Interviewer: The target is FliT, the flagella biosynthesis chaperone for FliD, from an unclassified Shewanella.

Target sequence: MQNIIEQLADVNNNILLVLEKIDKLIPDDEESALLVSELQTFIDQRETCLQALVIDDEFTDADFLLKQQHLTQQIMTQASKVMAECQTRIQGNKNTNRQISAYKAIESNR

Starting minibinder: NIPQLKELKQVPQILEVLEKIGFKLNSKVIKLIEAAPDDGDKDAKRKIKIYKAAIKEGKKTVKKIQAQIKELEDQIAEAEAN

Computed backbone of the complex, before any changes:
């Protein structure tokens, strides 16, 4: 029980640090992909810790669980920003291709 | 170009894990709140109201993210069809 709570505190801190690093990176970076994979590992570790507390009928600290739920929402919000940034990079590539195709069509008519 | 696509697929998986554990946390919090009745304690009733409101807001956040994931999956499918 106490070991799980300490592990959870450490992994929560690691998740927030990784999310901060991702938020500060320049887009289209191999380092960003490695950080997302590291984030997934920490998220899975966090899930394991929280699942153990959830199924433990002797663990009844509702305030602690609600703090973890609030942190879960914070992490979800930050991860959704990462997702939106990735979408913007892909959409930027599509728009560039459309602009090149439109430019080529205009030159051909001249 | 493959690393960017992997990252886009990994983030929805991360969000799915967070959604599932969030649901389990909410379920246990509700059970603990309902198992501790104290009709005479107004401070406890105020805390219960705050907890339920926080859970409700969390559900709204989950629905927004689910819609974002579905939109992303549609965009990936469209890109792969071209």
């Amino acid at each position: 029980m106490q070991n799980i709570i300490e592990q959870l505190a450490d992994v929560n801190n690691n998740i927030l640090l990784v999310l901060e690093k991702i938020d500060k990176l320049i887009p289209d970076d191999e380092e960003s992909a490695l950080l997302v994979s590291e984030l997934q590992t920490f998220i899975d570790q966090r899930e394991t810790c929280l699942q153990a507390l959830v199924i433990d009928d002797e663990f009844t600290d509702a305030d602690f669980l609600l703090k973890q739920q609030h942190l879960t929402q914070q992490i979800m919000t930050q991860a959704s920003k990462v997702m939106a940034e990735c979408q913007t990079r892909i959409q930027g590539n599509k728009n560039t291709n459309r602009q090149i195709s439109a430019y080529k069509a205009i030159e051909s008519n001249r | 170009n493959i690393p960017q696509l992997k990252e886009l697929k990994q983030v929805p998986q991360i969000l799915e894990v967070l959604e599932k554990i969030g649901f389990k946390l909410n379920s246990k919090v509700i059970k603990l709140i309902e198992a501790a009745p104290d009709d005479g304690d107004k401070d406890a009733k105020r805390k219960i109201k705050i907890y339920k409101a926080a859970i409700k807001e969390g559900k709204k956040t989950v629905k927004k993210i689910q819609a974002q994931i579905k939109e992303l999956e549609d965009q990936i499918a469209e890109a792969e069809a071209n």

Designer: Every structure and binding change here is computed, not observed.

Interviewer: Does binding get worse or better with Leu25Glu/Leu32Phe?

Designer: Much worse, by prediction, with no reliable pose. Both sit on the binder's first helix, where Leu32 meets target Thr60 and Ala62, and Leu25 nestles against target Leu50, Leu65, Gln68 and Gln69. Burying a charge beside those leucines is probably costly, though neither swap is tested alone.

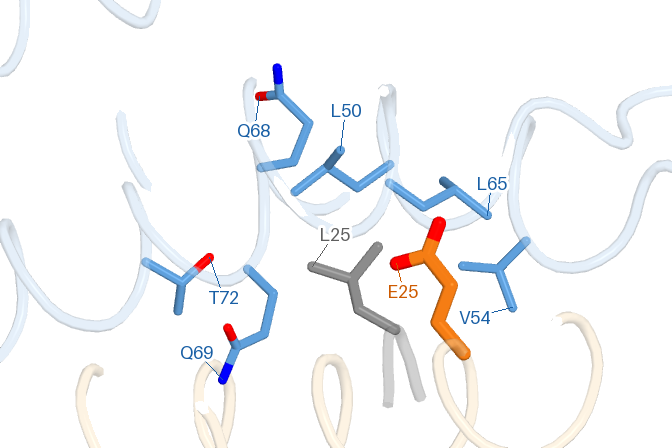
Leu25Glu overlaid on the earlier pose near target Leu50 and Leu65, with the old side chain gray, the new orange and target residues blue. Only one of the repeated predictions is pictured each time, with dashes for its possible hydrogen bonds; the discussion ignores those that don't recur across predictions.

Interviewer: Does Ile14Leu/Leu32Gln/Gln68Ala make the association less stable?

Designer: Yes, far less stable in the prediction, and the placement is uncertain. Binder Ile14 normally fits against target Leu39, Gln40 and Ile43. Leucine branches differently and Gln32 makes a greasy contact polar, so either may hurt. Binder Gln68, on the second helix, only grazes the target.

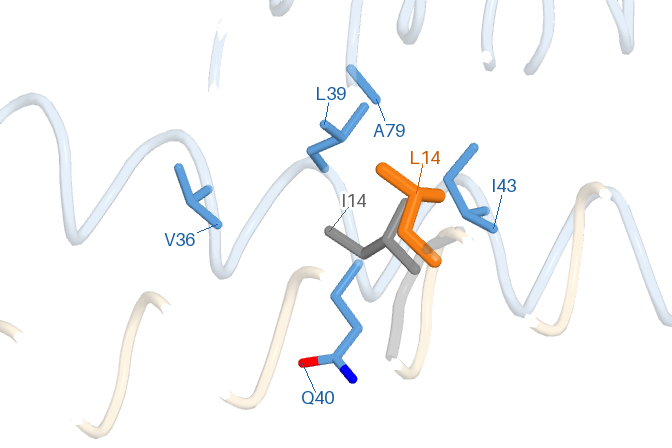
Ile14Leu overlaid on the earlier pose near target Leu39, Gln40 and Ile43.

Interviewer: Verdict on Lys24Gln/Tyr51Ile/Ile69Ser?

Designer: Predicted neutral, so the starting design stays. Gln24 preserves the hydrogen bond to target Gln51. On the second helix, Ile51 loses target Asp63 and Leu66, and Ser69 hardly reaches target Met83. A new salt bridge from binder Lys20 to target Glu47 may compensate.

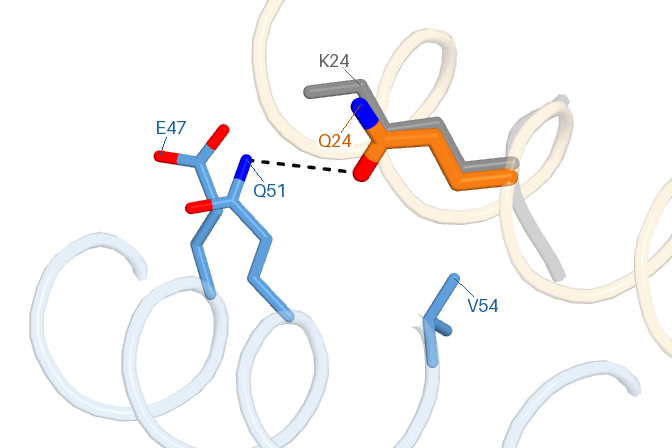
Lys24Gln with target Glu47, Gln51 and Val54.

Interviewer: Explain what Glu19Lys/Tyr51Phe/Gly58Asp does to binding.

Designer: It severely impairs predicted binding, leaving no trustworthy pose. Phe51 lacks the hydroxyl that bonds to target Asp63, but the previous variant tolerates losing that bond. The charges introduced at binder positions 19 and 58, both at the interface's edge, are unproven suspects.

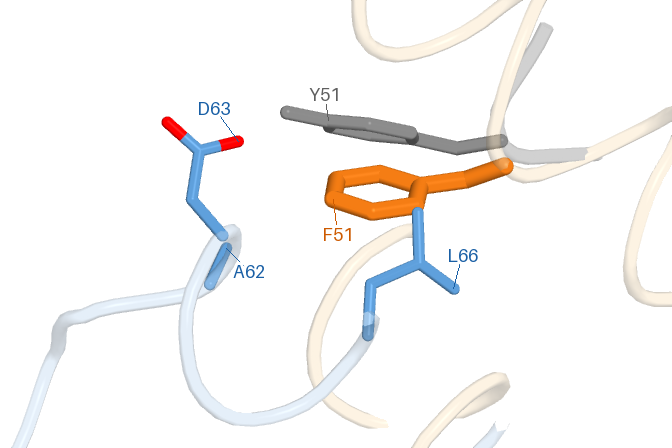
Tyr51Phe overlaid on the earlier pose near target Asp63 and Leu66.

Interviewer: Is Pro3Tyr/Leu32Phe/Gln68Met deleterious?

Designer: Yes, strongly in the model, which settles on no convincing pose. Binder Pro3 and Gln68 only skim the target, while Leu32 rests on target Thr60 and Ala62. Phe32 appears in another large loss, but always with other swaps, so the cause is unclear.

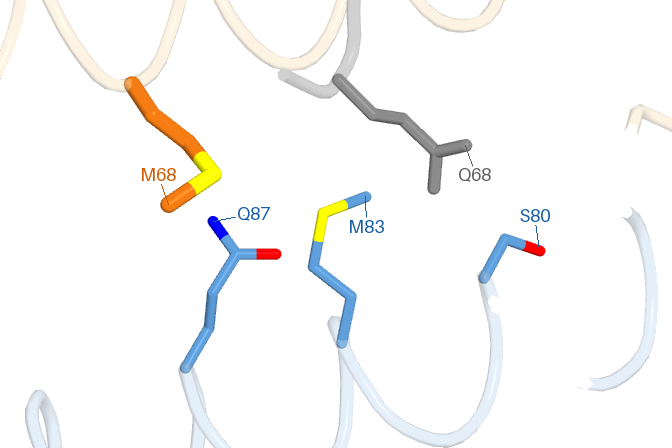
Gln68Met overlaid on the earlier pose near target Ser80, Met83 and Gln87.

Interviewer: Worse or better with Leu15Val/Gly58Pro/Ile69Phe?

Designer: Worse, the model suggests. Binder Leu15 covers target Met76, Ala79 and Met83, which the shorter valine largely leaves bare. Binder Glu7 also loses its salt bridge to target Arg89. Pro58 gains target Gln73 and Met76, and Phe69 keeps Met83, but apparently that is not enough.

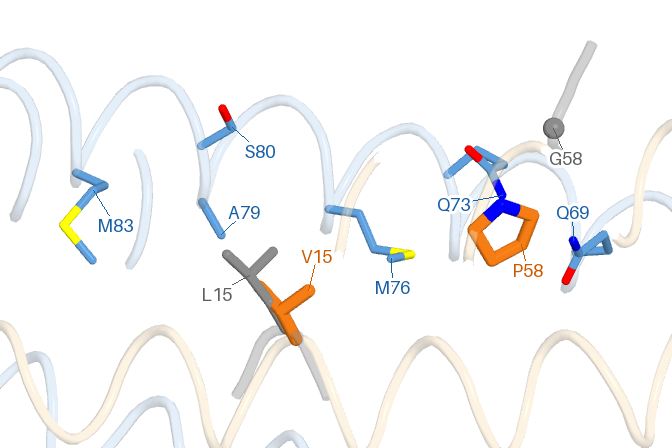
Leu15Val and Gly58Pro with target Gln73, Met76, Ala79 and Met83.

Interviewer: Does Leu8Met/Ile65Met/Leu72Glu destabilize the complex?

Designer: Yes, predicted stability falls. Met8 keeps its neighbours and adds target Met83, but Met65 loses target Met76, and Glu72 gives up leucine's packing against target Met83 and Gln87. Thinner hydrophobic cover from the second helix may be responsible.

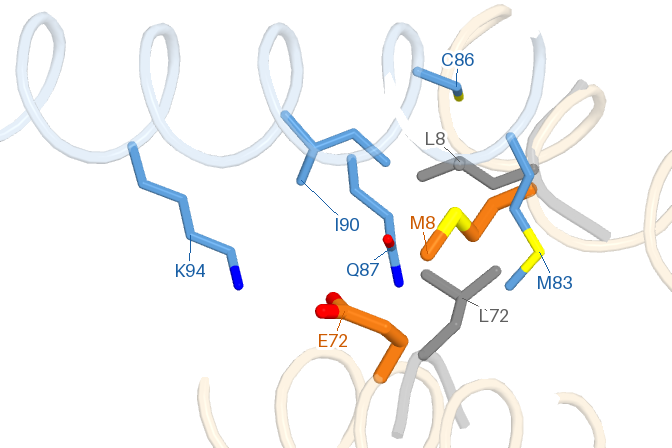
Leu8Met and Leu72Glu with target Met83, Cys86, Gln87 and Ile90.

Interviewer: Verdict on Glu7Asp/Glu19Tyr/Gly22Ala?

Designer: Beneficial in the prediction, and this becomes the working design. Tyr19 lies against target Met76, which glutamate only brushes, and an aromatic ring suits methionine. Ala22 makes little contact but may steady the helix. Binder Lys24 gains a salt bridge to target Glu47. The shorter Asp7 loses its bonds to target Ser32 and Arg89, so it may be a passenger.

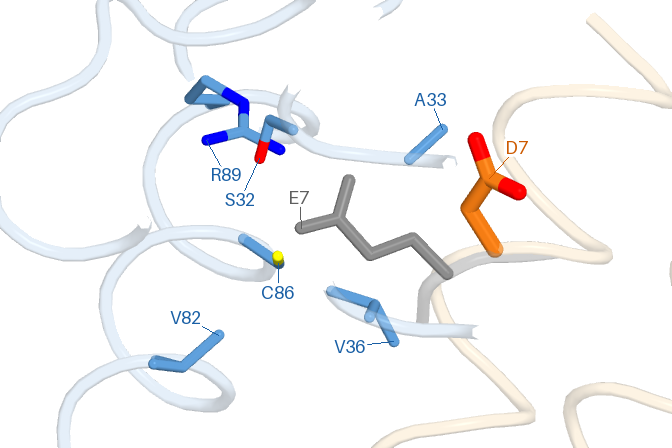
Glu7Asp with target Ser32, Ala33 and Arg89.

Interviewer: What does Gln10Tyr/Tyr19Phe/Ile21Thr do to binding?

Designer: It impairs modelled binding, and the pose moves. Tyr10 forfeits glutamine's hydrogen bonds to target Ser37 and Gln40. Thr21 bonds to target Glu47 but loses the packing against target Leu50. Phe19 still meets target Met76, making the other two likelier causes.

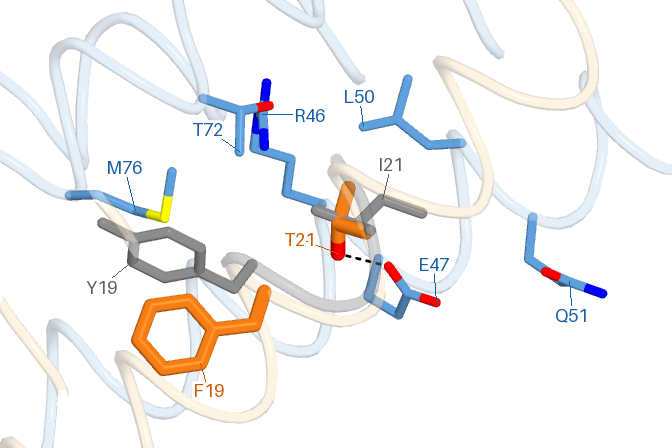
Ile21Thr and Tyr19Phe with target Glu47, Leu50 and Met76.

Interviewer: Is Leu8Val/Leu15Phe/Leu32Tyr deleterious?

Designer: No, it is predicted neutral and isn't carried forward. Val8 trades target Ile90 for Arg89, and Phe15 covers the same residues as leucine. Tyr32 keeps its contacts and bonds to the backbone of target Phe59, while binder Lys28 loses its bond there. A ring can therefore fit at 15 or 32.

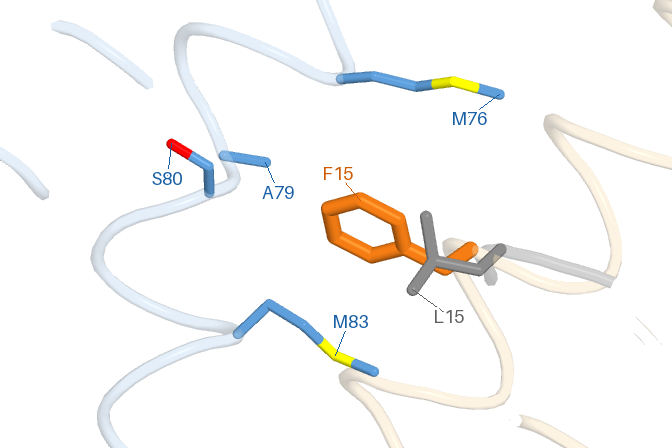
Leu15Phe with target Met76, Ala79 and Met83.

Interviewer: Is binding worse or better with Tyr19Met/Lys24Gln/Leu32Tyr?

Designer: Worse, by prediction. Met19 and Tyr32 retain their packing partners, but Gln24 touches target Val54 and loses the bonds to target Glu47 and Gln51. The earlier neutral variant with Gln24 keeps Gln51 and bridges Glu47 through binder Lys20, so leaving both unpaired may be the cost here.

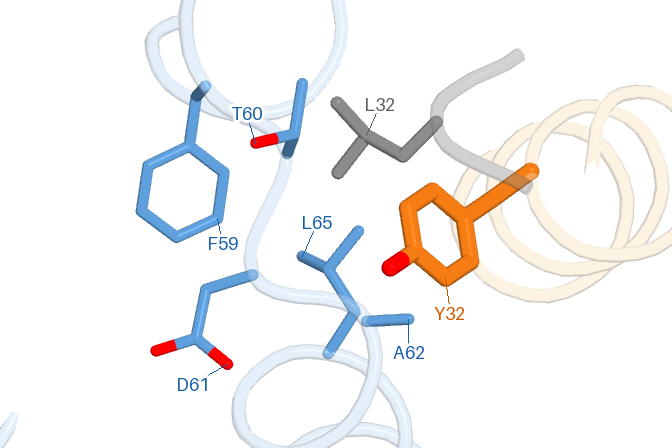
Leu32Tyr with target Phe59, Thr60 and Ala62.

Interviewer: Does Ala22Gly/Asn26Ser/Tyr51Ala make the association less stable?

Designer: Yes, in the model. Ala51 loses target Leu66, though binder Lys47 picks it up and bridges to target Asp63. Binder positions 22 and 26 have only glancing contacts before and after. The contacts explain little, but glycine may loosen the helix.

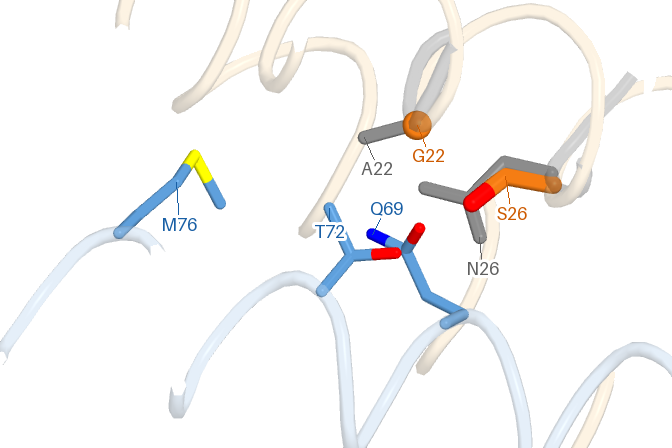
Ala22Gly and Asn26Ser with target Gln69, Thr72 and Met76.

Interviewer: Verdict on Pro12Leu/Ile21Val/Leu25Phe?

Designer: Predicted to be highly detrimental. Val21 and Phe25 keep their neighbours, yet the binder shifts, and Leu12 meets target Cys86 instead of Met83. Binder Leu8 loses target Ile90, and binder Gln10 its bond to target Ser37. Perhaps the bulkier Phe25 pushes the helix out of place.

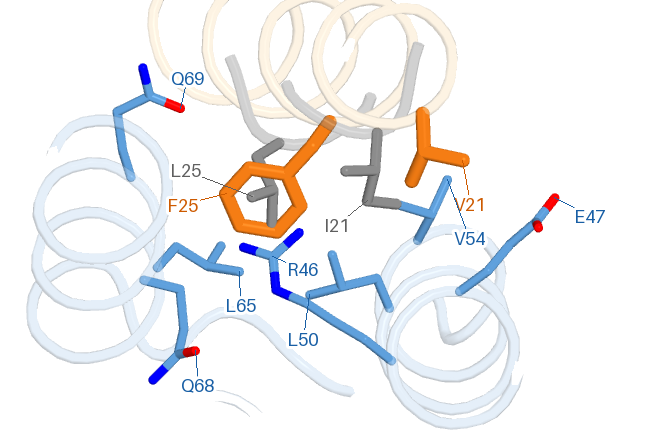
Leu25Phe and Ile21Val with target Glu47, Leu50 and Leu65.

Interviewer: Explain the effect of Leu8Arg/Leu18Phe.

Designer: It weakens predicted binding. Arg8 abandons target Cys86 and Ile90, a nonpolar patch poorly suited to a charge. Phe18 retains target Ile43, Thr72, Ile75 and Met76, but binder Gln10 loses both hydrogen bonds. Either swap could contribute.

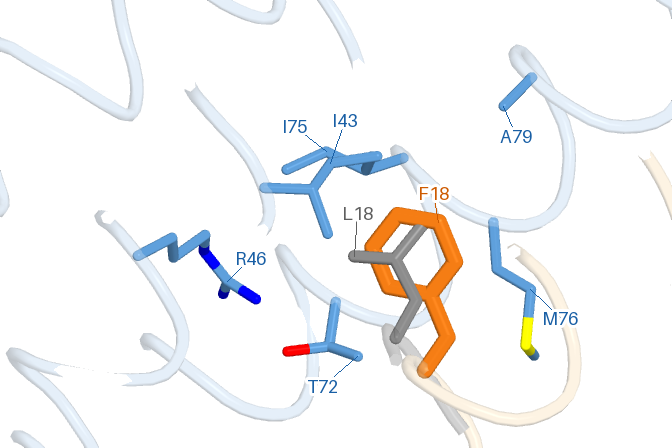
Leu18Phe with target Ile43, Thr72, Ile75 and Met76.

Interviewer: Is Asp7Glu/Thr61Ile deleterious?

Designer: No, it is predicted to be advantageous and becomes the working design. Glutamate's extra carbon restores the hydrogen bond to target Ser32, the salt bridge to target Arg89 and packing against target Val36. Ile61, on the second helix, only grazes target Tyr103, so Glu7 seems the likelier contributor.

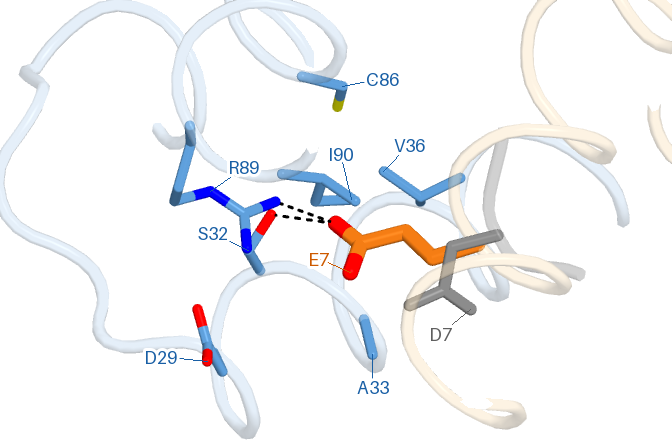
Asp7Glu with target Ser32, Val36 and Arg89.

Interviewer: Worse or better with Pro12Phe/Asn26Tyr/Val29Leu?

Designer: Better, the model indicates, and all three join the working design. Tyr26 adds hydrogen bonds to target Gln69 and Gln73. The longer Leu29 reaches target Ala62 as well as Leu65 and Leu66. Phe12 keeps target Met83, and replacing proline may regularize the helix. Their individual shares are unknown.

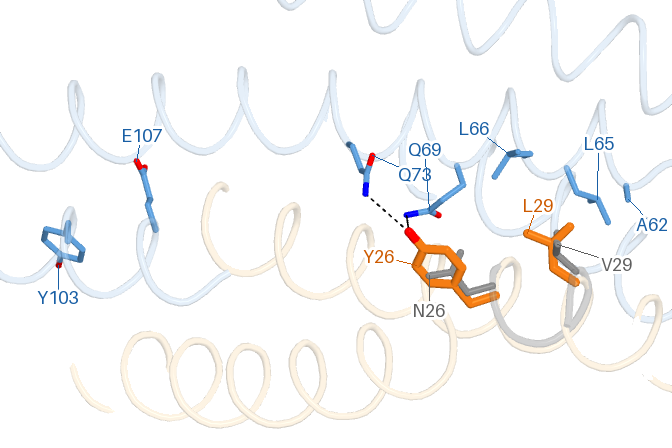
Val29Leu and Asn26Tyr with target Ala62, Leu65, Leu66, Gln69 and Gln73.

Interviewer: Does Glu7Asp/Ile14Lys/Leu18Tyr make the association less stable?

Designer: Yes, predicted stability drops sharply and the binder shifts. Lys14 bridges to target Asp44 and Tyr18 bonds to target Arg46, but Lys14 leaves target Leu39 and Asp7 loses target Ser32 and Arg89. An earlier improvement includes Asp7, so I suspect the polar groups at 14 and 18.

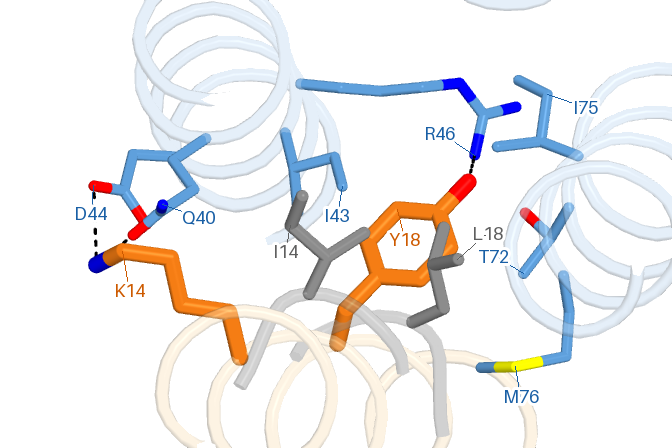
Leu18Tyr and Ile14Lys with target Ile43, Asp44 and Arg46.

Interviewer: Which design is best overall?

Designer: The one carrying Pro12Phe/Glu19Tyr/Gly22Ala/Asn26Tyr/Val29Leu/Thr61Ile. Its predicted binding is far better than the start's, with a confidently modelled interface.

Final sequence: NIPQLKELKQVFQILEVLYKIAFKLYSKLIKLIEAAPDDGDKDAKRKIKIYKAAIKEGKKIVKKIQAQIKELEDQIAEAEAN

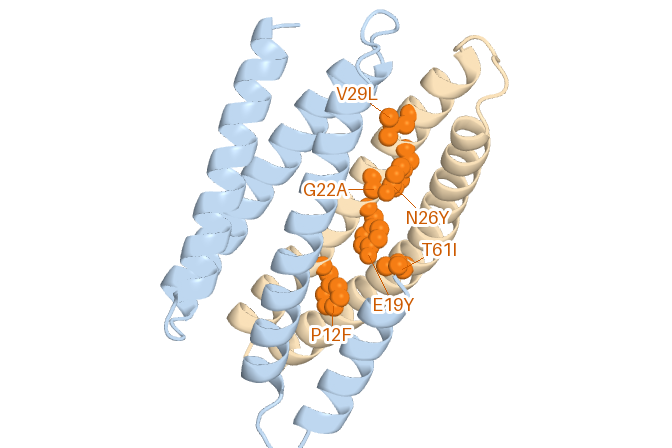
The final complex, with the target pale blue, the binder pale orange and changed side chains as orange spheres.

Interviewer: What does this target want from a binder?

Designer: The predictions favor a hydrophobic stripe along the binder's first helix: Leu8, Val11 and Leu15 around target Met83, Ile14 and Leu18 near target Leu39 and Ile43, Leu25 against target Leu50, and Leu29 and Leu32 by target Ala62. Aromatics appear welcome at binder positions 12, 19 and 26.

They also favor polar partners alongside: binder Glu7 for target Ser32 and Arg89, Gln10 for target Ser37 and Gln40, Lys24 for target Glu47 and Gln51, and Lys28 for the target backbone around Asp56.

With the caution that swaps come in groups, they argue against charges at binder positions 8, 14 and 25, smaller side chains at 15 and 21, rings at 18 and 25, and new polar bonds gained by displacing the helix.